Target, a response regulator from Pseudomonadota: MAGKTLMLVEDNVDDIELFKLALTLSNLDSDIMVARDGPDALAMLIGKEYGPLPDVILLDLKLPRLNGLDVLRAIKGNPRTRAIPVVILTTSGERSDLETAYEIGCNSYLRKPVDFSQFNDMVRDVHRYWLNLNTAPPTPGELT

Starting minibinder: DRNVKIIKKLVRVLISKGMSKERIAETLKQILKRNPDFDKKDVSDIFKEFFGDDDVFDKVLKQQ

This is the structural model for those sequences.
């Protein structure tokens, strides 16, 4: 059985490392793809060459070069990627971002906890639900 | 030791984020509470490695 893959779209190196440490501390087994800006995320997901797709995407809205809402829009607008669950994980101050993200079609919207114990709990809960409990629809590449 | 490497990396990242020595000690206490495989002595030694020989972590561990 192939392992599950989580994609993290996050520009802050410390937050990337804290996320990885939270997985390790919870003994969670998954592959992680990391993109540090919007264009890199889209190249990994929608680029010219066929590549592996993640089972869930955690997307920060506050990204360099390309707004995270535009990344979300590109993901949900492409038939190859639109079925991948996208969980927004952001510090964004909220109302219009929250409304727009759900209009585009995010699957969940989470605020980043500042406290590491809460961040650790959140990472465990997100991993447990989206990779272990949730049954996502098949992507076009998975039906073989 | 794998557990020692994890704790050292965590402490380095928390320092980089500007967390106070006291908050880092509280964080390590919570990790010890949730993860019995981590040795309290190892965590205390790592704390002293980063912050010197003061009793901040030992004091935090004694608090109920």
């Amino acid at each position: 059985m192939a392992g599950k893959t989580l994609m993290l779209v996050e520009d802050n190196v410390d937050d990337i490392e804290l996320f990885k440490l939270a997985l390790t501390l919870s003994n969670l087994d998954s592959d992680i793809m990391v993109a540090r800006d919007g264009p890199d995320a889209l190249a990994m997901l929608i680029g010219k060459e066929y590549g592996p797709l993640p089972d869930v995407i955690l997307l920060d809205l506050k990204l360099p070069r390309l707004n995270g809402l535009d990344v979300l829009r590109a993901i949900k607008g492409n038939p190859r990627t639109r079925a991948i669950p996208v969980v927004i994980l952001t510090t964004s101050g909220e109302r219009s971002d929250l409304e727009t993200a759900y209009e585009i079609g995010c699957n969940s919207y989470l605020r980043k906890p500042v406290d590491f114990s809460q961040f650790n709990d959140m990472v465990r809960d997100v991993h447990r639900y989206w990779l272990n409990l949730n049954t996502a629809p098949p992507t076009p590449g998975e039906l073989t | 030791d794998r557990n020692v490497k994890i704790i050292k990396k965590l402490v380095r990242v928390l320092i980089s984020k500007g967390m106070s020595k006291e908050r880092i000690a509280e964080t390590l206490k919570q990790i010890l509470k949730r993860n019995p495989d981590f040795d309290k002595k190892d965590v205390s030694d790592i704390f002293k490695e980063f912050f010197g020989d003061d009793d901040v972590f030992d004091k935090v561990l004694k608090q109920q």

All structures here are computed rather than measured, so every effect on binding is a prediction.

## Candidate 1: L10I/R34E/F38E

With L10I/R34E/F38E, computed binding goes down, and the starting design remains the current lead. On binder helix 2, R34E trades a salt bridge to target D121 for one to R124 and a hydrogen bond to N120, but puts like charges together at D121. Binder loop residue 38 loses its packing against target L25, while I10 still meets target L21 and F116. Elsewhere, binder L14 gains contact with target L18 and F116, and binder K9 loses its salt bridge to target E17. The losses apparently outweigh the gains.

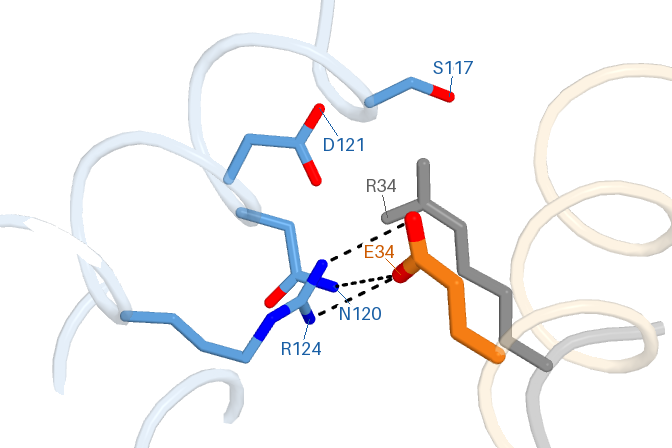
R34E near target S117, N120, D121 and R124, with the old side chain gray, the new one orange and target residues blue. Here and below, any dashes link polar atoms that lie close in one sampled model; the text follows the consensus of the predictions, so the two can differ.

## Candidate 2: K17Y

K17Y makes predicted affinity fall sharply. In the current lead, K17 on helix 1 lies against target D14 and L18 and forms a salt bridge with D15. With tyrosine, the binder cannot be placed reliably, which suggests that a neutral ring is a poor replacement for a flexible cation at this acidic patch.

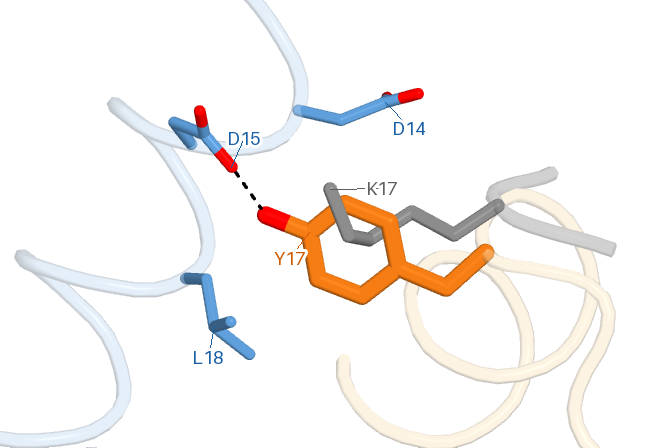
K17Y beside target D14, D15 and L18.

## Candidate 3: V13I/S16Y/K17R

The helix 1 combination V13I/S16Y/K17R is disfavored by the calculation. Binder I13 still rests on target D14 and L18, and binder R17 keeps the D15 salt bridge and L18 contact but no longer packs against D14. Binder Y16 only grazes D14, to which serine made a hydrogen bond. A looser hold on this aspartate is a plausible cause.

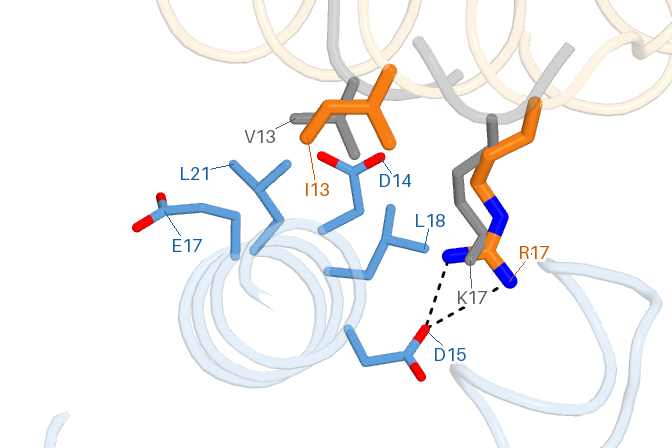
V13I and K17R with target D14, D15, E17, L18 and L21.

## Candidate 4: V13E

The modelled interaction gets much weaker with V13E. Binder V13 sits against target D14 and L18, whereas the glutamate variant has no dependable binding position. A carboxylate here would probably be repelled by the aspartate and make a poor partner for the leucine.

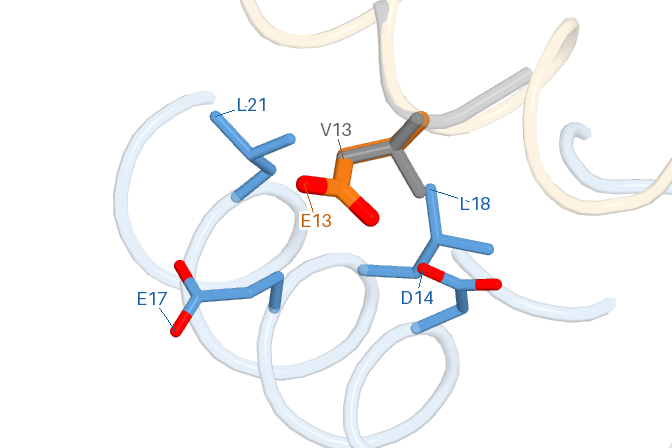
V13E among target D14, E17, L18 and L21.

## Candidate 5: Q30D

The predicted effect of Q30D is positive, and this candidate becomes the current lead. On helix 2, glutamine hardly reaches target S117, while aspartate forms a hydrogen bond with it. Binder K9 also gains packing against target E17. The short carboxylate is a good acceptor for a serine hydroxyl, which likely contributes to the gain.

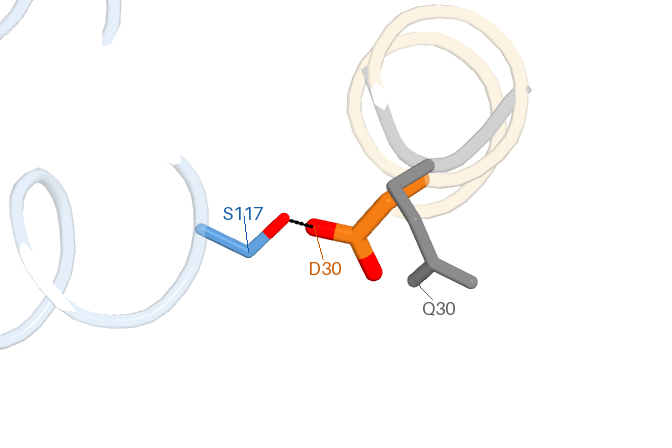
Q30D next to target S117.

## Candidate 6: I6N/K17R

For I6N/K17R, computed binding goes down steeply. On helix 1, I6 covers target T24 and L25, and asparagine leaves both for L21. Binder R17 again keeps its salt bridge to target D15 while losing the packing on D14. Removing nonpolar cover from T24 and L25 may explain much of the drop, although neither substitution is tested alone.

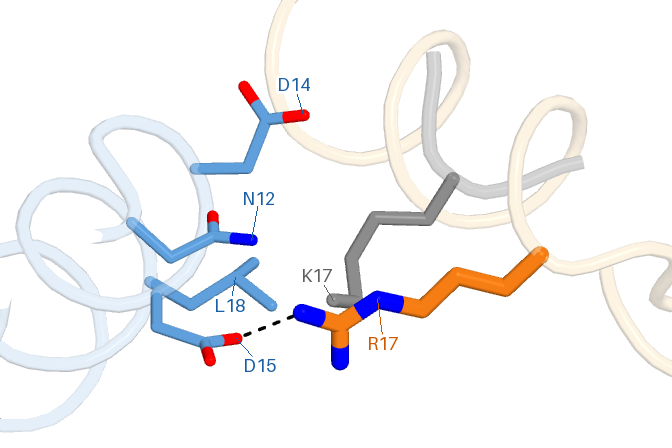
K17R with target N12, D14, D15 and L18.

## Candidate 7: R23K

R23K leaves predicted affinity essentially unchanged and is not kept. This helix 2 arginine only brushes target V114 and D115, and lysine makes no lasting contact, so there appears to be little to lose.

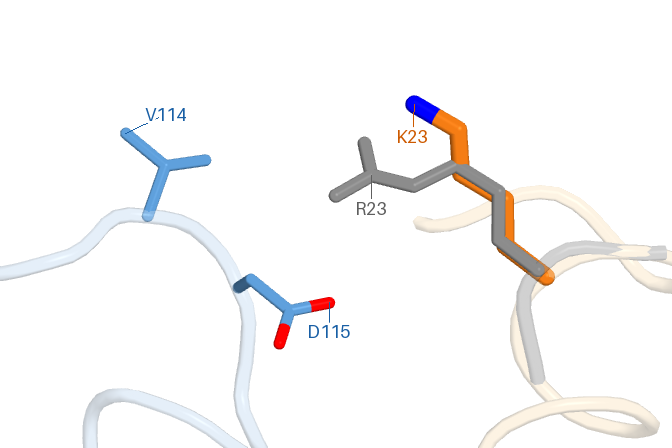
R23K near target V114 and D115.

## Candidate 8: K17Y/T27M

The calculation strongly disfavors K17Y/T27M and yields no reliable complex. The substitutions remove the lysine that pairs with target D15 and enlarge a helix 2 residue that rests on target F116. K17Y alone was similarly damaging, so little can be learned about the methionine.

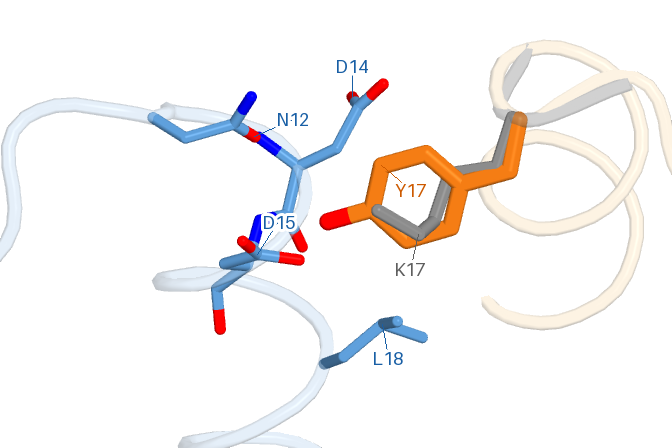
K17Y, overlaid on the earlier design's pose, with target N12, D14, D15 and L18.

## Candidate 9: R23H/F38Y

With R23H/F38Y, the modelled interaction gets stronger, and both substitutions join Q30D in the current lead. Binder H23 forms a hydrogen bond to target D115, which arginine scarcely touched. In the binder's loops, Y38 preserves the aromatic packing on target L25, and M19 gains contact with target V114. The new contacts may account for the improvement, but the two substitutions cannot be separated.

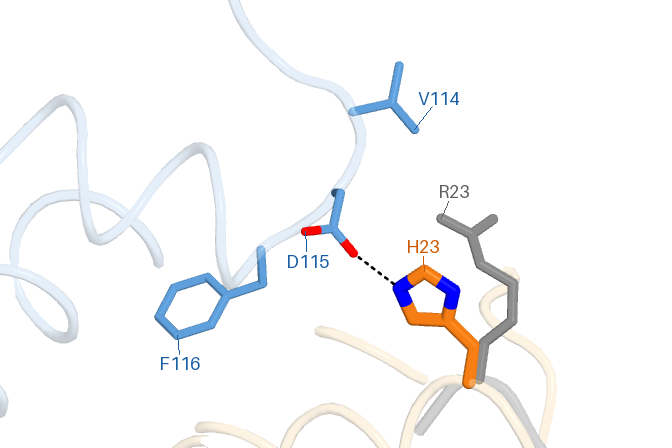
R23H beside target V114, D115 and F116.

## Candidate 10: H23Q/I31R

H23Q/I31R has a large negative predicted effect. Binder Q23 loses the hydrogen bond to target D115, and binder M19 comes away from target V114. On helix 2, R31 still contacts target L25 as isoleucine did, but it brings a charge to a nonpolar surface, which probably adds to the cost.

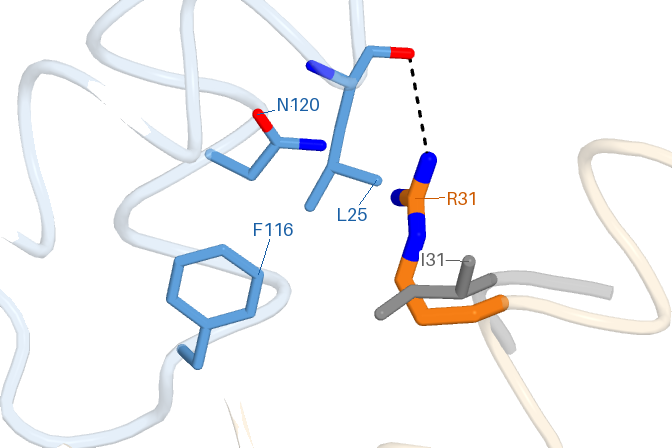
I31R with target L25, F116 and N120.

## Candidate 11: K41D

Computed binding stays about level with K41D, and the current lead is retained. Neither side chain at this helix 3 position holds a contact with the target, which likely explains why reversing the charge matters so little.

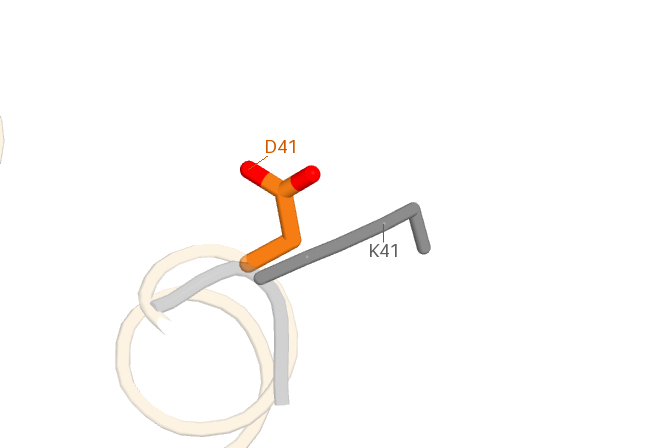
K41D, with no target residue close enough to be drawn.

## Candidate 12: S16R/I31V/R34K

Predicted affinity rises with S16R/I31V/R34K, and all three are carried into the current lead. Binder R16 replaces serine's hydrogen bond to target D14 with a salt bridge and packing. Binder K34 keeps the salt bridge to target D121 without arginine's close approach to the like-charged target R124. The smaller V31 still reaches target L25, and binder D30 now also packs against target S117. Better charge matching is a reasonable explanation, though no substitution is isolated.

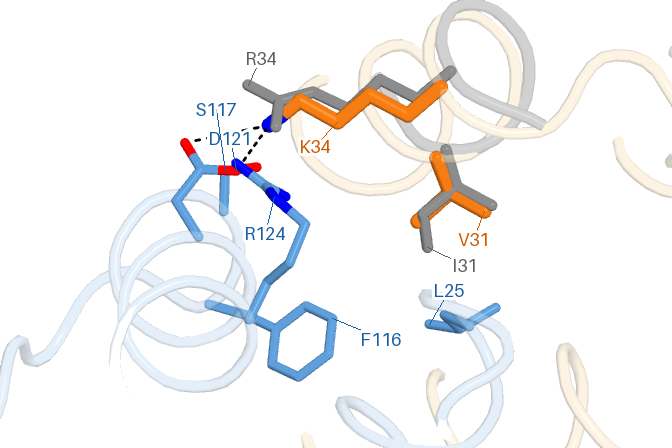
R34K and I31V with target L25, F116, S117, D121 and R124.

## Candidate 13: R2I/K17F/K34I

With R2I/K17F/K34I, the modelled interaction becomes far weaker, and the binder's placement is uncertain. R2 on helix 1 only skims target T24, but binder K17 and K34 pair with target D15 and D121, respectively. Nonpolar replacements cannot form these salt bridges, which is the likely problem.

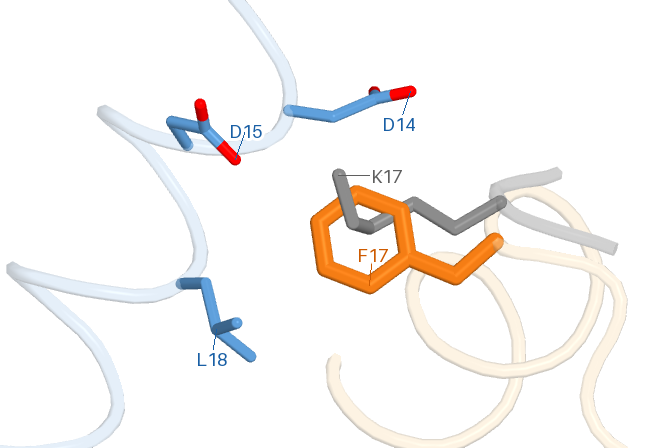
K17F near target D14, D15 and L18.

## Candidate 14: L10H/V31A

L10H/V31A is heavily disfavored by the calculation. In the current lead, L10 on helix 1 lies against target L21 and F116, and V31 against target L25. The variant has no well-defined position on the target. A polar ring and a shortened side chain presumably fit this hydrophobic patch poorly.

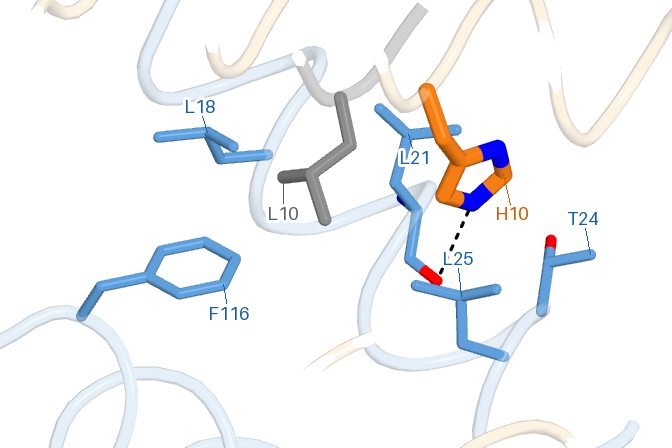
L10H among target L18, L21, T24, L25 and F116.

## Candidate 15: L14K/T27N

L14K/T27N brings a large fall in predicted affinity, with no trustworthy model of the complex. Before substitution, L14 on helix 1 lightly touches target L18 and F116, and T27 on helix 2 leans on the same phenylalanine. Adding a charge and a more polar amide beside that ring may be costly, because both prefer to stay hydrated.

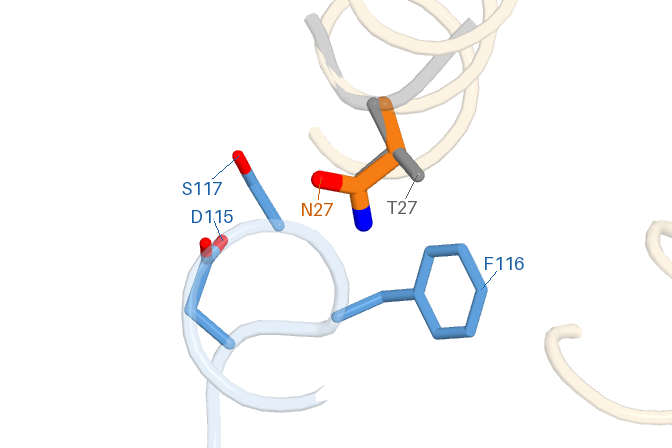
T27N beside target D115, F116 and S117.

## Candidate 16: R16Q/K34Y

The predicted effect of R16Q/K34Y is strongly negative. Binder Q16 still rests on target D14 but cannot form the salt bridge, and binder Y34 gives up target D121 without finding another steady partner. Binder M19 also loses contact with target V114. The result suggests that these positive charges matter, individually or together.

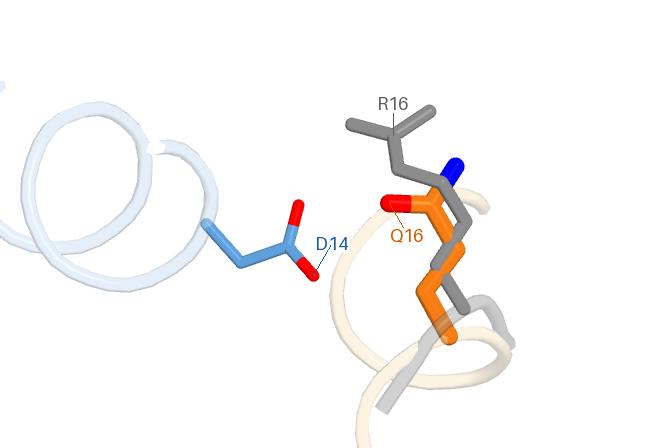
R16Q next to target D14.

## Candidate 17: I6Q/L10V/K34L

Computed binding goes far down with I6Q/L10V/K34L, and no reliable binding arrangement emerges. Binder position 6 turns polar where it covered target T24 and L25, position 10 shrinks where it met L21 and F116, and position 34 loses the charge that paired with D121. Any of these could contribute.

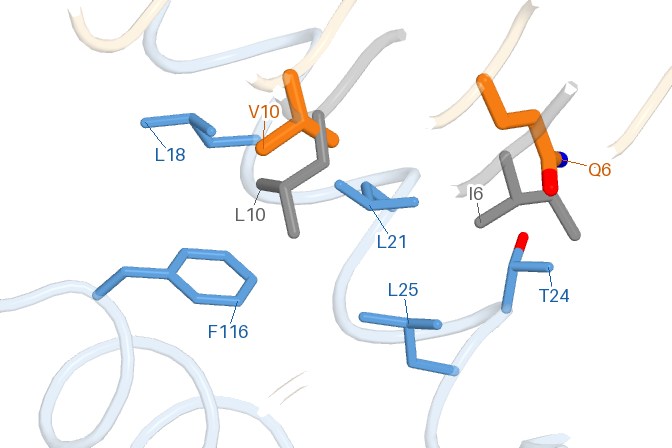
L10V and I6Q with target L18, L21, T24, L25 and F116.

## Final design

Candidate 12 is the best design overall. It carries S16R/R23H/Q30D/I31V/R34K/F38Y, its predicted binding is much stronger than that of the starting design, and its interface is modelled with confidence.

Final sequence: DRNVKIIKKLVRVLIRKGMSKEHIAETLKDVLKKNPDYDKKDVSDIFKEFFGDDDVFDKVLKQQ

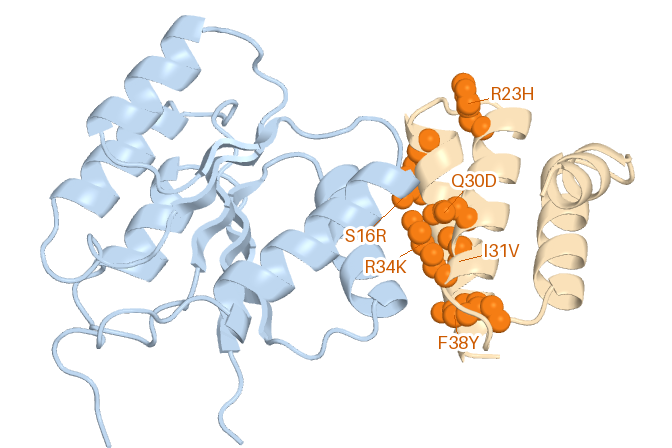
The whole final complex, with the target pale blue, the binder pale orange and side chains that differ from the start as orange spheres.

## What the predictions favor

The predictions favor nonpolar cover for target L18, L21, L25 and F116. The binder supplies it through aliphatic I6, L10, V13 and V31, the small T27 and an aromatic ring at position 38. Candidates that put charged or markedly more polar side chains at these positions are disfavored, although only V13E is tested alone.

Around this patch, the calculation favors flexible cations opposite the target's aspartates: binder R16 for D14, K17 for D15 and K34 for D121. Aspartate at binder position 30, accepting a hydrogen bond from target S117, is the only substitution favored on its own. Binder H23 and Y38 are favored as a pair. The contact between binder M19 and target V114 that comes with them persists, but the H23 hydrogen bond is not among the final design's main contacts.

The clearest changes to avoid, by these predictions, are an acid at binder position 13 and an aromatic residue at 17. Combined substitutions also argue against removing the positive charge at 16 or 34 and against introducing one at 14 or 31, beside the target's hydrophobic surface.